The target was a bacterial carrier domain-containing protein.

Target sequence: MDKAEIVSAVKEQVIVIAKQLGMDASGLNADDIIPATGLLDSAGLMQLIAWYEDFYEIPLSQEEINIDNLGTLDAMACFVLKRKGL

Starting nanobody, numbered sequentially along the chain: QLQLVESGGGLVQPGGSLRLSCEASGFTFSSVLMAWYRQAPGKQRELVAFISKKGRTGYADSVKGRFTISRDNAKNTVYLQMNSLRPEDTAIYYCAKTHNPGNLYNPDYWGKGTPVTVSS

Here is the predicted structure of the unmutated complex.
Amino acid sequence: MDKAEIVSAVKEQVIVIAKQLGMDASGLNADDIIPATGLLDSAGLMQLIAWYEDFYEIPLSQEEINIDNLGTLDAMACFVLKRKGL
Amino acid sequence: QLQLVESGGGLVQPGGSLRLSCEASGFTFSSVLMAWYRQAPGKQRELVAFISKKGRTGYADSVKGRFTISRDNAKNTVYLQMNSLRPEDTAIYYCAKTHNPGNLYNPDYWGKGTPVTVSS
């Protein structure tokens, strides 16, 4: 897997969760700060994290759940690649 | 037979507490995400809380800080501790399961529900 594939997969998941909330995330850019967009509520953000941990099989500590690690599509892609030594 | 059986609902005064339970059978409980939803009369069913197979939790803003979801994999049971109850919490509460955390609004299976009434 590479960065572009991960960015695409995470964006698709944000689109799915946002749609359940009546929002359209199809225009989300890879460097947008996801919590700041208003596309997801608090539960939706945690849903994205739960999916990410499960899909990529990477456990996250509470300290690792922050804007620098996971706040953008790019950050989430870089974080999982780093955790898997890729 | 796949089953989700909710219990613990009832009538309670505002400010009171209830603990809902959902006993599961017929599937591998530890491999799924469990969630609680509620539906008030005339309203759409809404997510209340979820707990992933790894223990990651999420809460609707309307219940955050008052409700706590937990699971006991040894008893195949998910719980919802509801504190500081308000009349607007009155609803039928449903337990649900899914294998995909990204699909909370279309879960694999729903329980039959347990009614909660918060009223003087």

All structures and binding outcomes described here were predicted by computation, and none was measured.

The nanobody mutation Asn100Thr, in CDR3, was neither favored nor disfavored by the calculation. Asn100 had only grazed Trp51 of the target, and threonine made no lasting contact at all. Neither small polar side chain appeared to contribute much to the interface, and the starting design remained the running best.

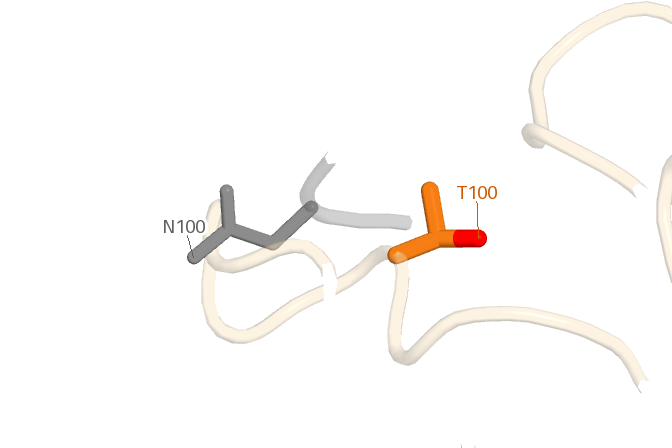
Asn100Thr is overlaid on the new pose, with the old side chain gray and the new one orange; target residues, blue in close-ups, are too distant to be drawn. The close-ups each come from a single predicted structure, whose polar contacts are dashed; the text follows the consensus of the predictions, so the two can differ.

The CDR3 double mutant Pro101Lys/Gly102Leu was expected to be a far weaker binder. Pro101 had rested against target residues Ala50, Trp51 and Asp54 while its backbone hydrogen-bonded to target Gln47, and the backbone of Gly102 had bonded to target Gln13 and Gln47. The mutant could not be placed reliably on the target. Proline restricts a backbone, whereas glycine permits turns that other residues resist, so the pair probably shaped the loop for these bonds, although the effects of the two mutations could not be separated.

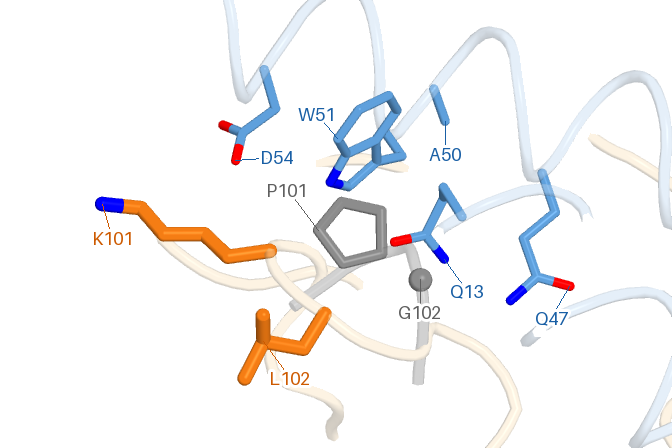
Pro101Lys/Gly102Leu is laid onto the earlier pose beside target Gln13, Gln47, Ala50, Trp51 and Asp54.

The calculation disfavored Ser52Val, in CDR2. Serine and valine both made only glancing contact with target Ala50, but in the mutant the nanobody's Arg56 lost its packing against that alanine. The branched valine may have crowded its own loop, disturbing a neighbor's contact while adding nothing itself.

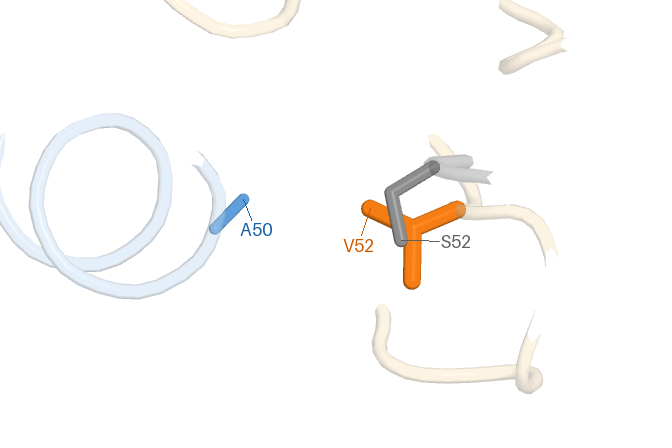
Ser52Val is shown beside target Ala50.

At the same position, Ser52Asn was strongly disfavored. Where serine had sat at the edge of target Ala50, asparagine left the nanobody without a well-defined binding mode. Since a nonpolar and a polar replacement had both fared poorly, their shared feature, greater bulk than serine, was the likeliest cause.

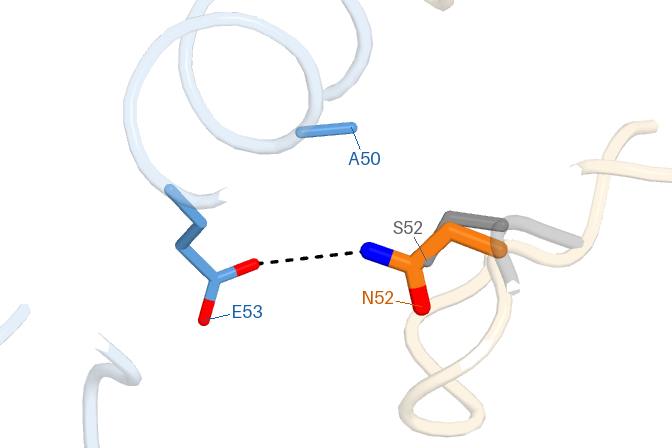
Ser52Asn is shown with target Ala50 and Glu53.

Phe50Asn/His99Tyr, which altered both CDR2 and CDR3, gave a much weaker predicted binder. The nanobody's Phe50 had lain against Met46 and Gln47 on a target helix, while His99 had scarcely reached target Asp54. No dependable complex emerged for the mutant. Replacing an aromatic ring beside methionine with a small amide would plausibly sacrifice hydrophobic packing, but the larger tyrosine at position 99 might also have interfered.

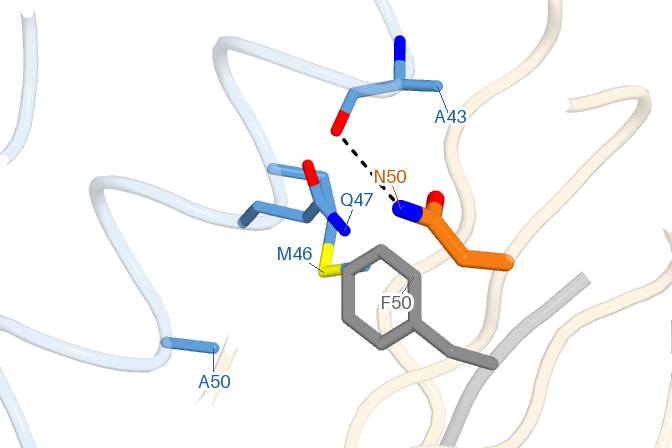
Phe50Asn is shown with target Ala43, Met46, Gln47 and Ala50.

The Ser52Val/Tyr105His mutant was expected to bind more weakly than the running best. In CDR3, histidine kept the packing that tyrosine had made against target Gln20 and added a hydrogen bond to it. Val52 again only brushed target Ala50, and the nanobody's Arg56 again lost its contact there. The resemblance to Ser52Val alone suggested that valine was the liability, and the new hydrogen bond did not make up for it.

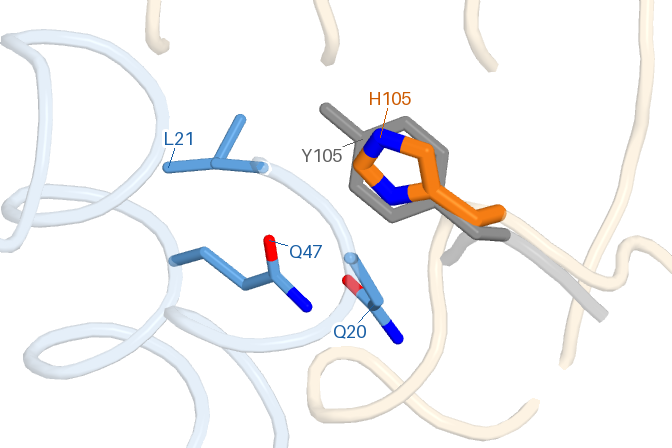
Tyr105His is shown with target Gln20, Leu21 and Gln47.

Phe50Tyr was heavily disfavored by the calculation. It added just one hydroxyl group to the ring that had packed against target Met46 and Gln47, yet the nanobody no longer had a credible position on the target. A buried hydroxyl needs both room and a hydrogen-bond partner, and this site may have lacked either. Together with the mutant containing Asn50, the result pointed to a preference for a nonpolar side chain here.

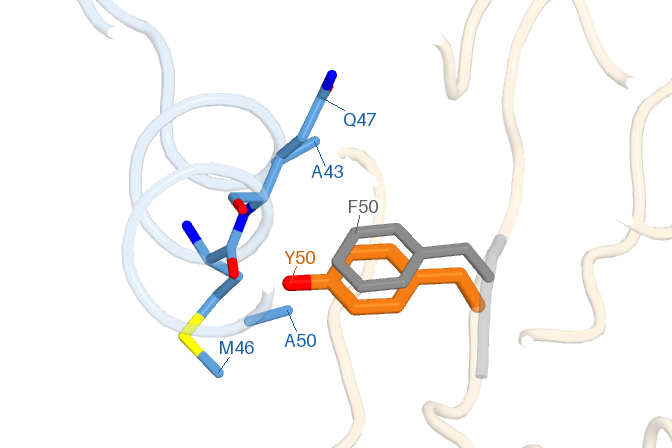
Phe50Tyr is shown with target Ala43, Met46, Gln47 and Ala50.

The CDR2 mutant Arg56Asn was predicted to be a far weaker binder. Arginine had packed against target Met46 and Ala50, formed a salt bridge with target Glu53 and donated a hydrogen bond to the backbone of target Leu60. With asparagine, the arrangement of the complex became uncertain. The mutation removed both a positive charge and a long aliphatic stem, so this mutant alone could not show which mattered more.

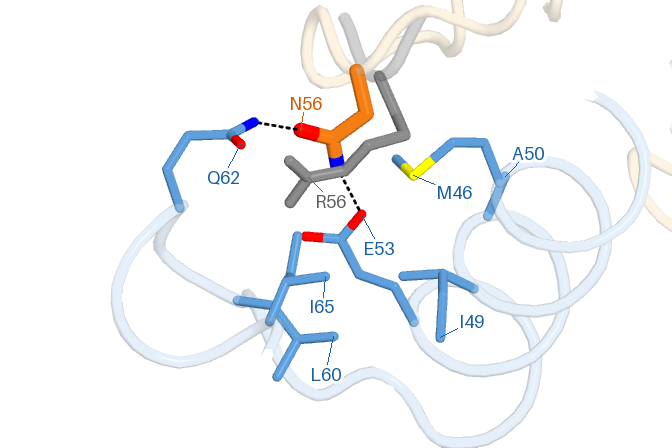
Arg56Asn is shown among target residues including Met46, Ala50, Glu53 and Leu60.

In CDR3, Leu104His was disfavored. Leucine had packed against target Gln47, whereas histidine lay against target Glu12 instead. The more polar ring thus gave up contact with the glutamine that the nanobody's Phe50, Pro101 and Gly102 also engaged in the running best, and its new contact was apparently a poor substitute.

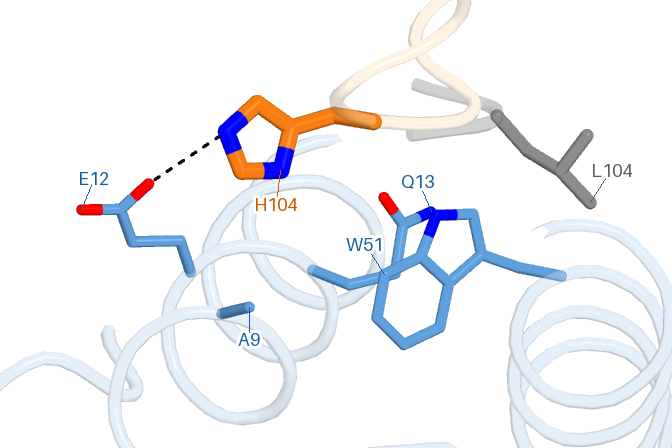
Leu104His is overlaid on the new pose with target Ala9, Glu12, Gln13 and Trp51.

Much weaker binding was expected of Pro101Leu/Gly102Leu. The original pair had supplied backbone hydrogen bonds to target Gln13 and Gln47 and packing around target Trp51, but the mutant yielded no trustworthy complex. Hydrophobic leucine at position 101 therefore met the same fate as charged lysine, consistent with a need for a particular loop shape. Both mutants carried Gly102Leu, however, which could have accounted for both results.

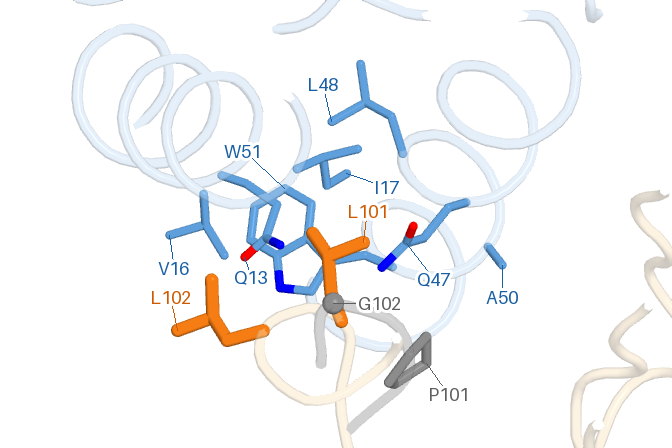
Pro101Leu/Gly102Leu is laid onto the earlier pose near target residues including Gln13, Gln47, Ala50 and Trp51.

The calculation favored Arg56Ile, and this mutant became the running best. Isoleucine gave up the salt bridge to target Glu53, the bond to target Leu60 and the contact with target Met46, and packed instead against Ile49, Ala50 and Glu53 of the target helix. The nanobody's Lys54 also gained a contact with Glu53. A charge at position 56 was evidently dispensable. Nonpolar packing offered a better explanation, since isoleucine supplies it compactly, arginine through its flexible stem, and asparagine hardly at all.

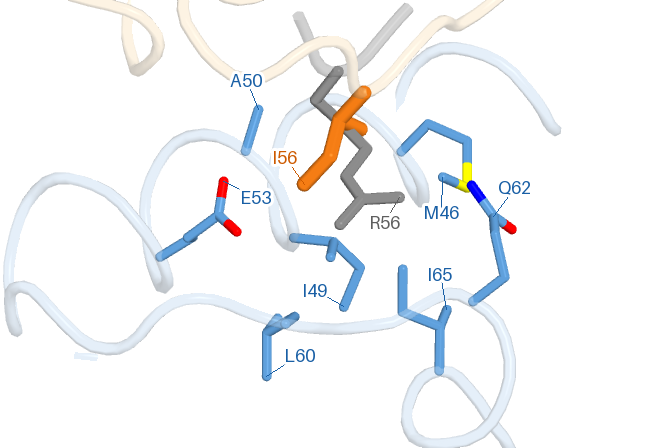
Arg56Ile is shown among target residues including Met46, Ile49, Ala50 and Glu53.

With Ile56 carried forward, Pro101Asp/Leu104Thr was strongly disfavored. Pro101 had covered target Ala50, Trp51 and Asp54, and both it and Leu104 had engaged target Gln47; no contacts could be assigned with confidence in the mutant. Aspartate would have brought a negative charge near target Asp54, and threonine would have offered less nonpolar surface than leucine. Either change could have been responsible.

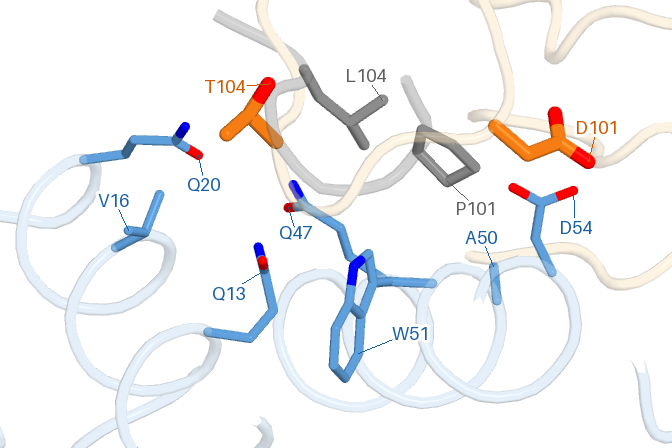
Pro101Asp/Leu104Thr is laid onto the earlier pose near target residues including Gln47, Ala50, Trp51 and Asp54.

The Asn103Thr/Leu104Thr mutant was expected to be a far weaker binder than the running best. Asn103 had hydrogen-bonded to target Gln20, next to the contact between Leu104 and target Gln47, and the altered nanobody found no convincing fit. Adjacent beta-branched residues may have distorted CDR3. Leu104Thr was shared with the preceding mutant and was therefore suspect, but it was never tested alone.

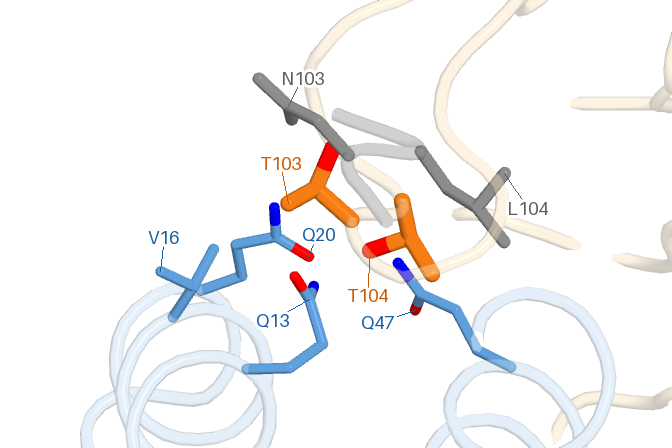
Asn103Thr/Leu104Thr is laid onto the earlier pose with target Gln13, Val16, Gln20 and Gln47.

Asn103Asp gave a stronger predicted binder and joined Ile56 in the running best. Both asparagine and aspartate hydrogen-bonded to target Gln20, so the contacts alone did not explain the gain. One possibility was that aspartate preserved the shape of asparagine, as threonine had not, while offering a charged and better acceptor to the glutamine amide.

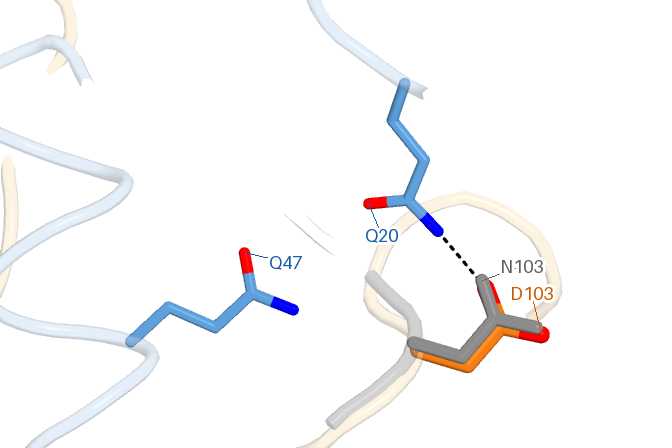
Asn103Asp is shown with target Gln20 and Gln47.

The reversion Ile56Arg was disfavored by the calculation, and isoleucine was retained. Arginine recovered its salt bridge with target Glu53 and its bond to the backbone of target Leu60, and it packed against target Met46, Ile49, Ala50 and Ile65. The nanobody's Lys54, however, lost its contact with Glu53. A wider set of contacts was no guarantee of a better design, perhaps because immobilizing and desolvating arginine cost more than those contacts returned.

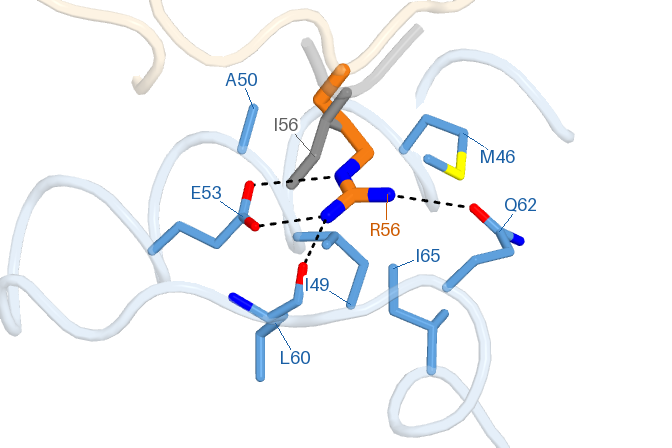
Ile56Arg is shown among target residues including Met46, Ile49, Glu53, Leu60 and Ile65.

Lys54Arg/Tyr105Ala was expected to be a stronger binder, and both mutations were kept. Where Lys54 had simply rested against target Glu53, arginine also hydrogen-bonded to that residue's backbone and reached Pro59 in the adjoining target loop. Alanine at position 105 retained little of tyrosine's packing against target Gln20. The added contacts made Arg54 the more plausible source of the gain, although neither mutation was examined separately.

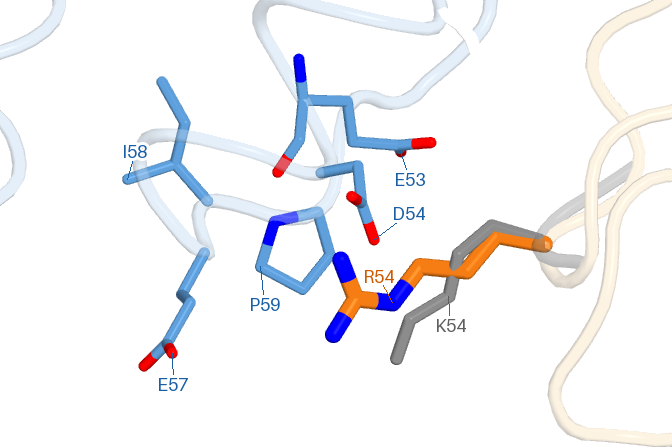
Lys54Arg is shown with target Glu53, Asp54, Glu57, Ile58 and Pro59.

The best design overall was Lys54Arg/Arg56Ile/Asn103Asp/Tyr105Ala. It was expected to be a far stronger binder than the starting nanobody, and its interface was predicted with confidence.

Final sequence: QLQLVESGGGLVQPGGSLRLSCEASGFTFSSVLMAWYRQAPGKQRELVAFISKRGITGYADSVKGRFTISRDNAKNTVYLQMNSLRPEDTAIYYCAKTHNPGDLANPDYWGKGTPVTVSS

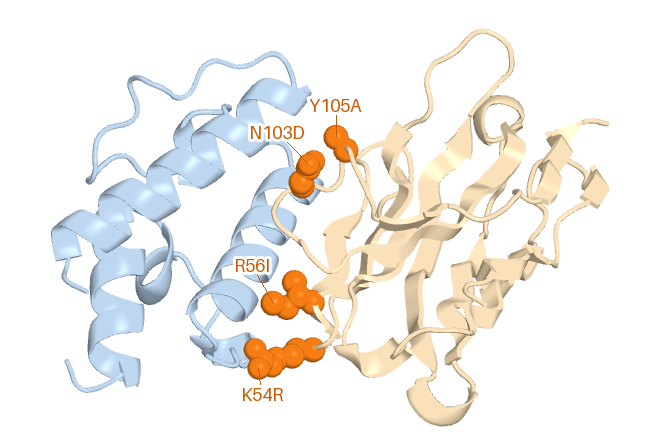
The whole final complex is shown with the target pale blue, the nanobody pale orange and the side chains that differ from the start as orange spheres.

Against this target, the predictions favored nonpolar packing along the helix from Met46 to Asp54, with polar contacts around it. In the nanobody's CDR2, this meant Phe50 against target Met46 and Gln47, a small serine at position 52, and a compact hydrophobic Ile56 against target Ile49 and Ala50. Basic side chains suited the acidic end of the helix, where Lys53 formed a salt bridge with target Asp54 and Arg54 bonded to the backbone of target Glu53. In the framework, Lys64 hydrogen-bonded to target Ser42, while Asp61 lay near the like charge of target Asp41, a possible repulsion that went untested.

In CDR3, the predictions favored keeping Pro101 and Gly102 for their backbone bonds, aspartate at position 103 facing target Gln20, and leucine at position 104 against target Gln47. Position 100 tolerated threonine, and position 105 needed no aromatic ring, at least alongside Arg54. The calculation argued against polar groups at nanobody positions 50 and 104, added bulk at 52, a short polar side chain at 56, and replacement of the proline–glycine pair.